Q: The target is a sulfhydryl oxidase from Panheteroptera: MDDDDCPLDRQKLGHMSWGLLHTMAAYYPKNPSRDDQEDMLAFIQLLAKFYPCPICARHFQQEIRALPPDVSSQVGLVNWFCTVHNRVNKRLGKPLFDCSKVWQRWKYGWDDGSCNY

The starting binder is an antibody Fv: VH: DVQLQESGPSLVKPSQTLSLTCSVTGDSITLHWNSWIRKFPGNRLEYMGYVDLLGDTEYNPSLKSRISITRDTSKNQYYLDLNSVTTEDTATYYCANVGGKYWGQGTLVTVSA VL: DIVLTQSPATLSVTPGNSVSLSCRASQSVDDFLHWYQQKSHESPRLLIKFADELESGIPSRFSGSGSGTDFTLSINSVETEDFGMYFCQQAASPSLTFGGGTKLEIK

Computed backbone of the complex, before any changes:
Amino acid sequence: MDDDDCPLDRQKLGHMSWGLLHTMAAYYPKNPSRDDQEDMLAFIQLLAKFYPCPICARHFQQEIRALPPDVSSQVGLVNWFCTVHNRVNKRLGKPLFDCSKVWQRWKYGWDDGSCNY
Amino acid sequence: DVQLQESGPSLVKPSQTLSLTCSVTGDSITLHWNSWIRKFPGNRLEYMGYVDLLGDTEYNPSLKSRISITRDTSKNQYYLDLNSVTTEDTATYYCANVGGKYWGQGTLVTVSA
Amino acid sequence: DIVLTQSPATLSVTPGNSVSLSCRASQSVDDFLHWYQQKSHESPRLLIKFADELESGIPSRFSGSGSGTDFTLSINSVETEDFGMYFCQQAASPSLTFGGGTKLEIK
Repeated sequence: MDDDDCPLDRQKLGHMSWGLLHTMAAYYPKNPSRDDQEDMLAFIQLLAKFYPCPICARHFQQEIRALPPDVSSQVGLVNWFCTVHNRVNKRLGKPLFDCSKVWQRWKYGWDDGSCNY
Repeated sequence: DVQLQESGPSLVKPSQTLSLTCSVTGDSITLHWNSWIRKFPGNRLEYMGYVDLLGDTEYNPSLKSRISITRDTSKNQYYLDLNSVTTEDTATYYCANVGGKYWGQGTLVTVSA
Repeated sequence: DIVLTQSPATLSVTPGNSVSLSCRASQSVDDFLHWYQQKSHESPRLLIKFADELESGIPSRFSGSGSGTDFTLSINSVETEDFGMYFCQQAASPSLTFGGGTKLEIK
């Protein structure tokens, strides 16, 4: 609570950045226009360029280059971010997220009502 | 389905410019990192360079003074120009996306007097 | 530039046997190492991405392992359609590079 006025450390910045990216994907158009697709790809590449962790940025550039984002649909982009996030988790020795649950996690909330608000 | 097709001359004289075209169907070239790769006699592969999503290029340093990769989004094509060729540039030339999923069929270019 | 050294240069095998192909990088490429197959008169085909992830549509007898500088492509129970050239390729540095290749041939 009281540390909200301090600079973000690397882990907190990463957590917030992934939260933004997964949420953006969950609200991406279901049938995106060609302009939407080109803009989303450009955004992702520019994010990798300017991310304020040079090592993280370089790895993200490698990830996008080796596994290009699927911007052809909302479902494609949601699953791509989950896949890439899990590749980062594997590299860091973190638990993997079950990608079948991305919609509950980032858009609709859990079925038990714990996110109702 | 995405398909790539190389086209251009099969014979080029030394000191001339080798110019090739990659025609892409099934997707816009603006949605891919677009690259050129060549295979020499003896089966050695060389990555020549690519154009990224923003239109910026990365070239193999050994080719940097001689190579140009450009694109024409209205024709859905991208191009290779290799200047001042020698017989050592004889190779099969491929267009491919950088991720390696999509490749053209390859075109043999012979540099000979 | 990152140099990839593949060994052996040629590997002769009887169909049904298993083989392993080696790729060594001159500096760490983490897991940004891909494997390609190229049969005669065909374009290269991506087999393994990120050192150990099987590309969609590739038979499960292919597998990859390694990280950093030492990588292995394994083929369990080689089939006649598997003969050809195998290349590793690093994607860690923008000056992308290929290994010299291993020719897999029938014994």

Where do they meet?

A: The site is mostly helical. Numbering sequentially along each chain, heavy-chain loops cover target residues from Arg34 to Leu46, while light-chain loops reach from target Gln62 to Leu67 and offer acidic side chains to target Arg87 and Lys90. None of these binders has been made or assayed, so structures and binding effects alike are predictions. Each design modifies the template, the best binder so far.

Q: What do heavy-chain Val98Tyr and light-chain Phe32Thr do?

A: Predicted affinity falls sharply. The tyrosine lies against target Arg65, which valine only grazes. The threonine hydrogen-bonds to target Arg87 but gives up phenylalanine's packing on target Gln62 and Glu63, possibly a poor exchange.

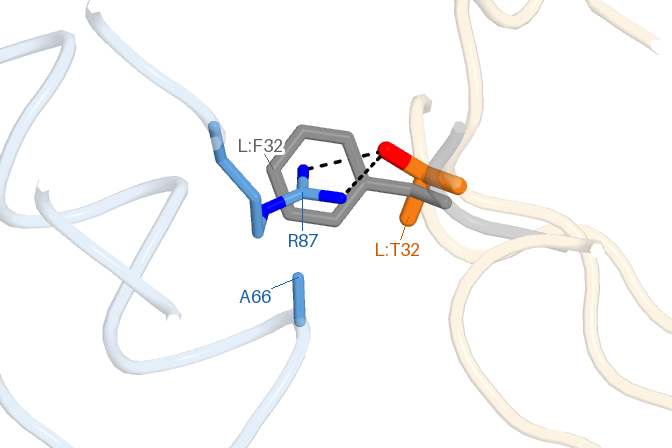
Light-chain Phe32Thr near target Ala66 and Arg87, with the old binder overlaid on the new pose, the old side chain gray, the new orange and target residues blue. Dashes in these pictures mark polar contacts in a single prediction; the description keeps to bonds found in a majority of the models.

Q: What about heavy-chain Ser28Asn and Tyr50Phe with light-chain Phe50Leu?

A: Predicted affinity is about unchanged. The asparagine adds a hydrogen bond to target Glu38 and the new phenylalanine meets target Arg65, without net benefit. Leucine keeps the old ring's contacts with target Ala66, Leu67 and Arg87, suggesting that a smaller hydrophobic group can serve here.

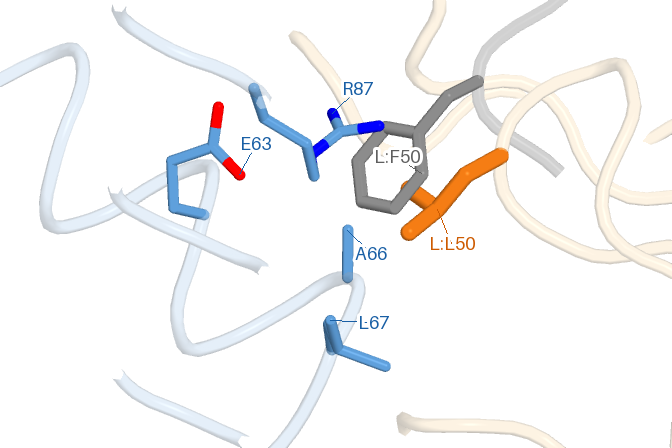
Light-chain Phe50Leu beside target Glu63, Ala66, Leu67 and Arg87.

Q: And heavy-chain Tyr50Phe with light-chain Phe32Trp?

A: The pair is computed to be unfavorable. The new phenylalanine again meets target Arg65, while tryptophan extends the packing to target His59 and Arg91 and hydrogen-bonds to Glu63. These added contacts do not explain the loss.

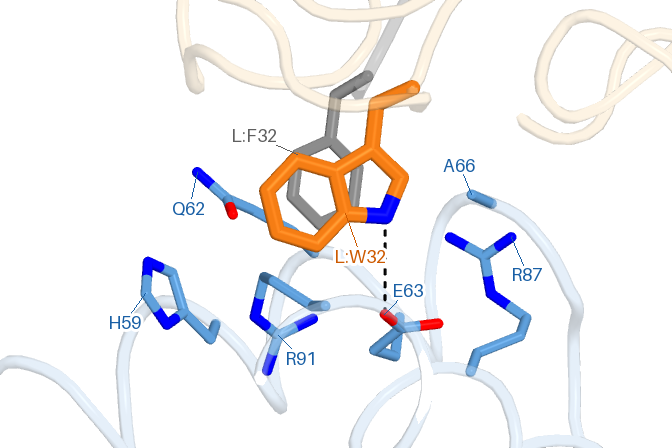
Light-chain Phe32Trp among target His59, Gln62, Glu63 and Arg91.

Q: How do heavy-chain Thr30Leu and Asp52Glu fare with light-chain Ala92Pro?

A: This design is expected to be a weaker binder. Leucine lacks the hydroxyl for threonine's hydrogen bond to target Glu38, and the longer glutamate loses aspartate's bond to target Gln45. The proline's added backbone hydrogen bond to target Arg65 apparently cannot compensate.

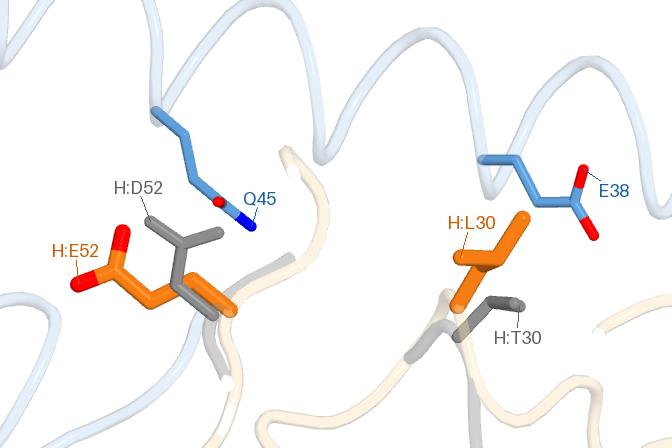
Heavy-chain Thr30Leu and Asp52Glu with target Glu38 and Gln45.

Q: What follows from heavy-chain Trp33Leu and light-chain Phe50Asn?

A: Together they are computed to be roughly neutral. Leucine touches target Pro68 where tryptophan touches Ile64. Asparagine keeps target Arg87 but leaves Ala66 and Leu67, and heavy-chain hydrogen bonds to target Gln45 disappear. Why these losses are tolerated is unclear.

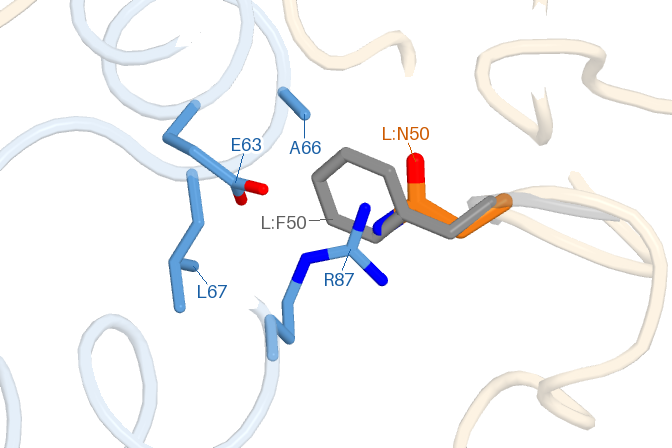
Light-chain Phe50Asn near target Ala66, Leu67 and Arg87.

Q: And light-chain Phe50Tyr with Asp52Glu on the same chain?

A: They are predicted to impair binding. Tyrosine adds hydrogen bonds to target Glu63 and the Leu67 backbone, and glutamate preserves the salt bridge to target Lys90. However, heavy-chain Leu54 loses target Ala42, and burying a hydroxyl may cost more than its bonds repay.

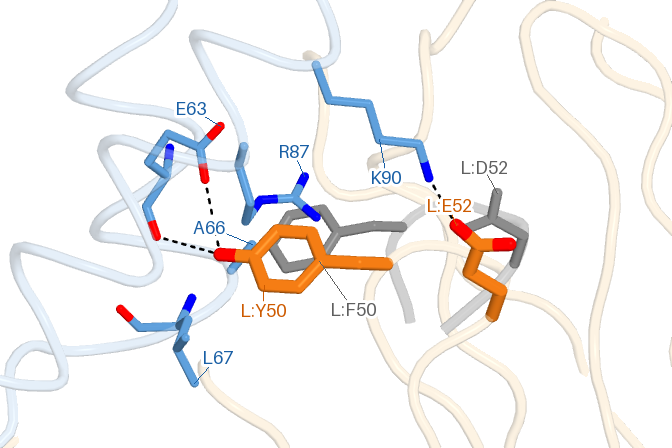
Light-chain Phe50Tyr and Asp52Glu with target Glu63, Leu67 and Lys90.

Q: What happens with heavy-chain Ser28Asn and Leu54Thr plus light-chain Phe32Thr?

A: A much weaker binder is expected. The complex cannot be modelled reliably, so its contacts are unknown. Both threonines replace larger hydrophobic groups that rest on the target, and Phe32Thr recurs from the earlier steep decline, making it a suspect, though an unproven one.

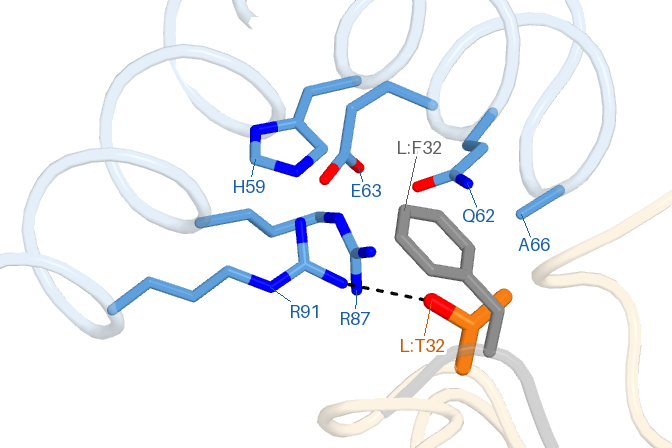
Light-chain Phe32Thr with target His59, Gln62, Glu63 and Arg87.

Q: What of heavy-chain Asp52Asn with light-chain Ala91Ile?

A: Predicted affinity rises, and this becomes the template. Where alanine scarcely reaches the target, isoleucine rests on target Ala66 and makes a backbone hydrogen bond to Arg65. Heavy-chain Tyr50 and light-chain Leu96 also close on that arginine. This may outweigh the hydrogen bond to target Gln45 that asparagine gives up.

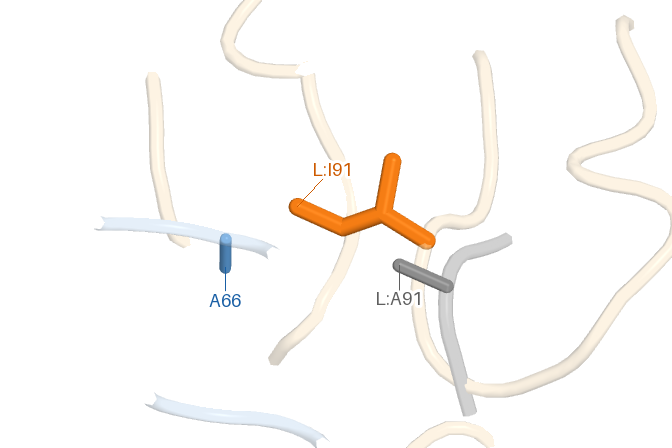
Light-chain Ala91Ile beside target Ala66.

Q: How about heavy-chain Leu53Tyr and light-chain Glu53Pro?

A: Binding is predicted to stay about level, so neither is kept. Tyrosine retains target Leu41 and trades Gln45 for Pro69, while the new proline removes a salt bridge to target Arg87. A gain and a loss may be cancelling.

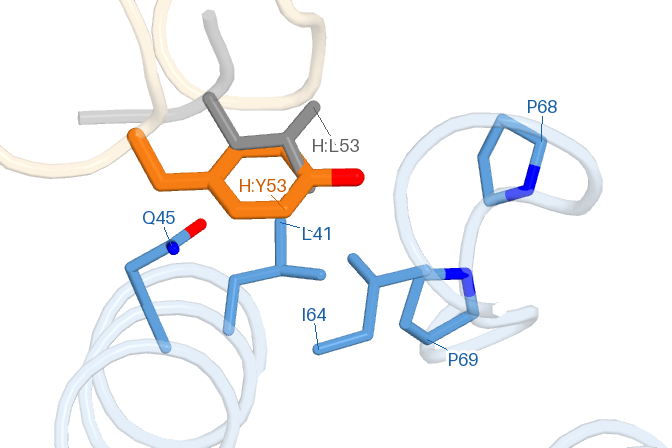
Heavy-chain Leu53Tyr among target Leu41, Gln45 and Pro69.

Q: And heavy-chain Tyr50Arg with light-chain Phe50Trp?

A: This is computed to be strongly unfavorable, and no trustworthy pose emerges. The substitutions may put a positive charge beside target Arg65 and crowd the patch at target Ala66 and Leu67, but that is inferred from the template's contacts.

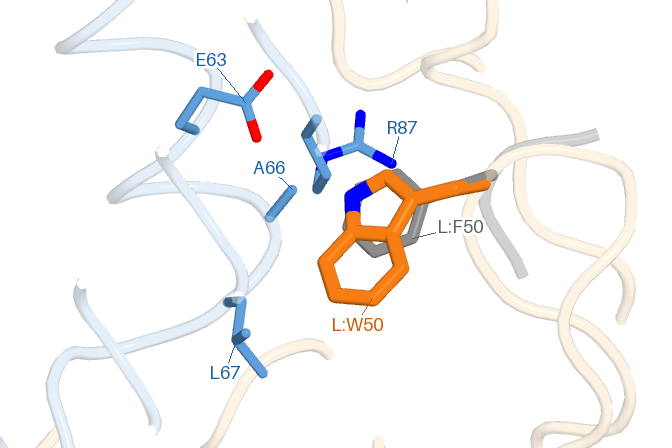
Light-chain Phe50Trp with target Ala66, Leu67 and Arg87.

Q: What do heavy-chain Ser28Gly and Leu54Ile do?

A: Predicted affinity falls. Glycine loses only a glancing contact with target Arg34, and isoleucine covers target Ala42 and Gln45 as leucine does. The contacts explain little, though loop flexibility or side-chain shape could matter.

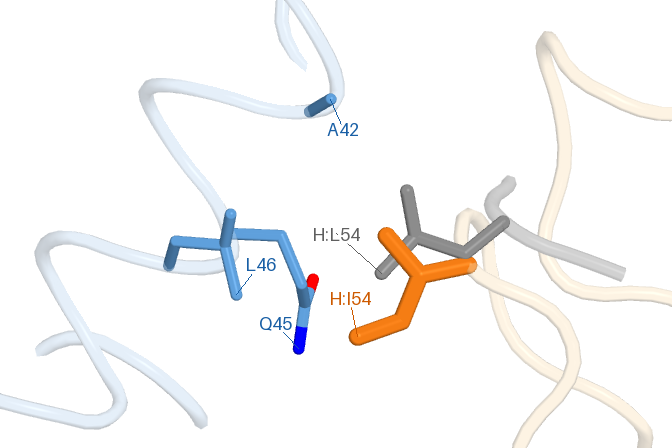
Heavy-chain Leu54Ile beside target Ala42, Gln45 and Leu46.

Q: What about heavy-chain Ser28Ala, Trp33Glu and Leu53Tyr?

A: They are predicted to improve binding, and all enter the template. Alanine settles against target Arg34, and tyrosine again spans target Leu41 and Pro69, nonpolar surfaces suited to a ring. Glutamate largely gives up tryptophan's contacts with target Gln45, Ile64, Arg65 and Pro68, so that bulk seems dispensable. No single substitution can take the credit.

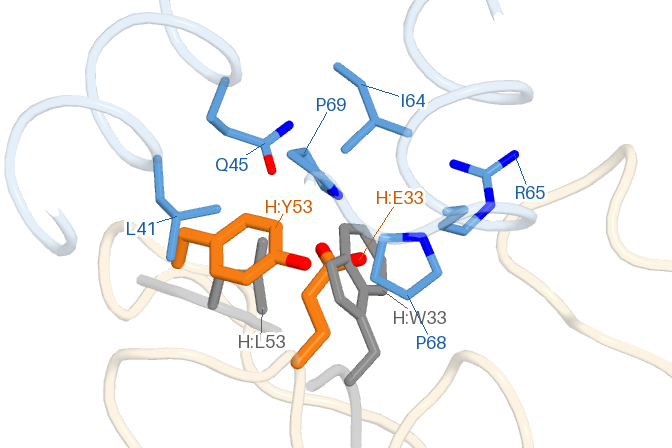
Heavy-chain Leu53Tyr and Trp33Glu with target Leu41, Gln45, Arg65 and Pro69.

Q: How does heavy-chain Tyr53Arg fare with light-chain Phe50Leu?

A: The result is expected to be a weaker binder. Arginine hydrogen-bonds to target Gln45 but leaves Pro69, and leucine no longer reaches target Leu67. Since Phe50Leu appears earlier in a neutral design, losing the tyrosine is the likelier cause.

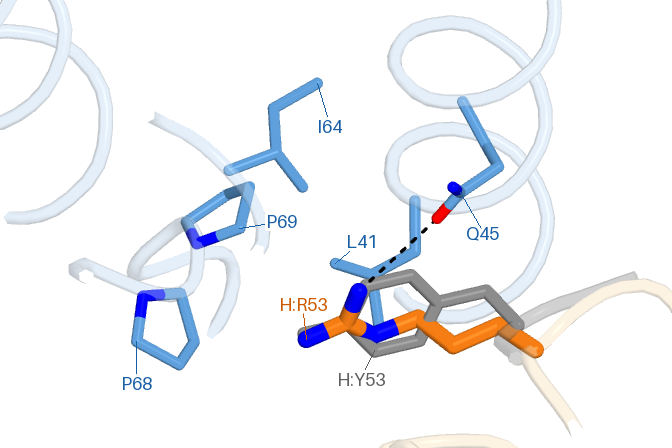
Heavy-chain Tyr53Arg near target Leu41, Gln45 and Pro69.

Q: And heavy-chain Gly99Ala with light-chain Ile91Ser?

A: The pair is computed to be favorable and joins the template. Alanine, with its added methyl, packs against target Pro68, which glycine only brushes. Serine sheds isoleucine's packing but keeps the backbone hydrogen bond to target Arg65, and heavy-chain Tyr50 gains a hydrogen bond to that arginine, perhaps because it has room to shift.

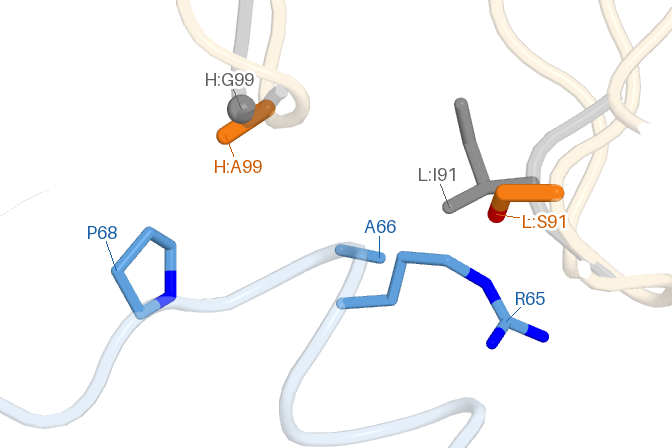
Light-chain Ile91Ser and heavy-chain Gly99Ala with target Arg65, Ala66 and Pro68.

Q: What comes of heavy-chain Leu31Gln and Tyr53Leu?

A: Predicted affinity falls. Polar glutamine only skims the helix where the old leucine nestles among target Arg34, Gln37, Glu38 and Leu41. The new leucine holds target Leu41 but misses Pro69. Both losses plausibly contribute.

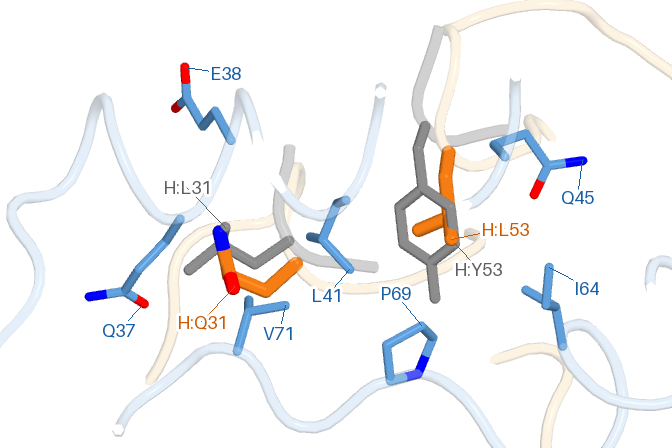
Heavy-chain Tyr53Leu and Leu31Gln with target Gln37, Glu38, Leu41 and Pro69.

Q: And heavy-chain Tyr53Gln with light-chain Asp31Glu and Lys49Thr?

A: These are predicted to impair binding. Glutamine also misses target Pro69. Glutamate keeps the salt bridge to target Arg87 and adds one to Arg91, but approaches the like-charged Glu63. The framework threonine loses only a faint touch on target Leu67.

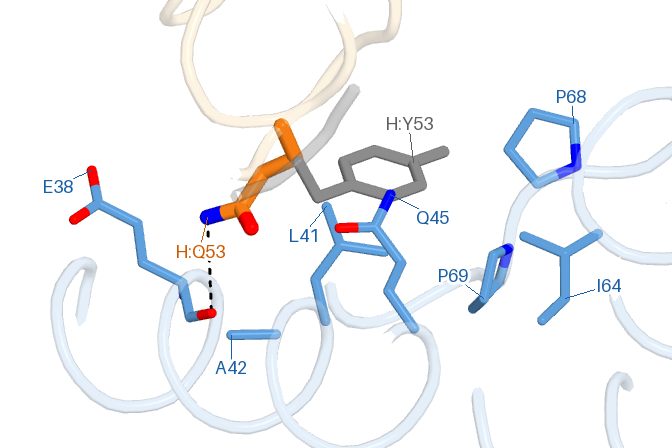
Heavy-chain Tyr53Gln near target Leu41, Gln45 and Pro69.

Q: Which design is best overall?

A: It carries heavy-chain Ser28Ala, Trp33Glu, Asp52Asn, Leu53Tyr and Gly99Ala with light-chain Ala91Ser. It is expected to be a far stronger binder than the start, and its interface is modelled with confidence.

Its sequence is: VH: DVQLQESGPSLVKPSQTLSLTCSVTGDAITLHENSWIRKFPGNRLEYMGYVNYLGDTEYNPSLKSRISITRDTSKNQYYLDLNSVTTEDTATYYCANVAGKYWGQGTLVTVSA VL: DIVLTQSPATLSVTPGNSVSLSCRASQSVDDFLHWYQQKSHESPRLLIKFADELESGIPSRFSGSGSGTDFTLSINSVETEDFGMYFCQQSASPSLTFGGGTKLEIK

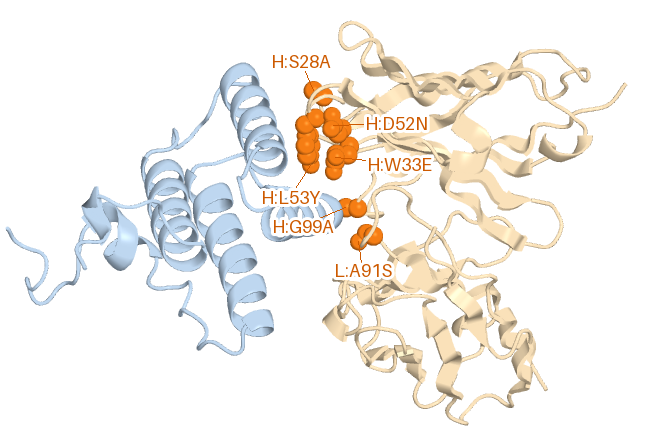
The whole final complex, with the target pale blue, the binder pale orange and side chains that differ from the start as orange spheres.

Q: What does this target want from a binder?

A: The substitutions come in groups, so individual preferences are inferred. On the heavy-chain side, the predictions favor hydrophobic Leu31 and Leu54 along the target helix, the Thr30 hydroxyl at target Glu38, a Tyr53 ring bridging target Leu41 and Pro69, and small Ala99 against target Pro68. Target Arg65 is held by heavy-chain Tyr50 and the backbone of light-chain Ser91 and Ala92.

On the light-chain side, they favor keeping Phe32 over target His59, Gln62 and Glu63, and acidic Asp31 and Glu53 near target Arg87. Light-chain Phe50 covers target Ala66 and Leu67, although smaller residues are sometimes tolerated there.

The predictions argue against threonine or tryptophan at light-chain 32, larger rings at light-chain 50, arginine at heavy-chain 50, and trading nonpolar packing for polar groups at heavy-chain 31 or 53. Extra hydrogen bonds or salt bridges alone do not reliably raise predicted affinity.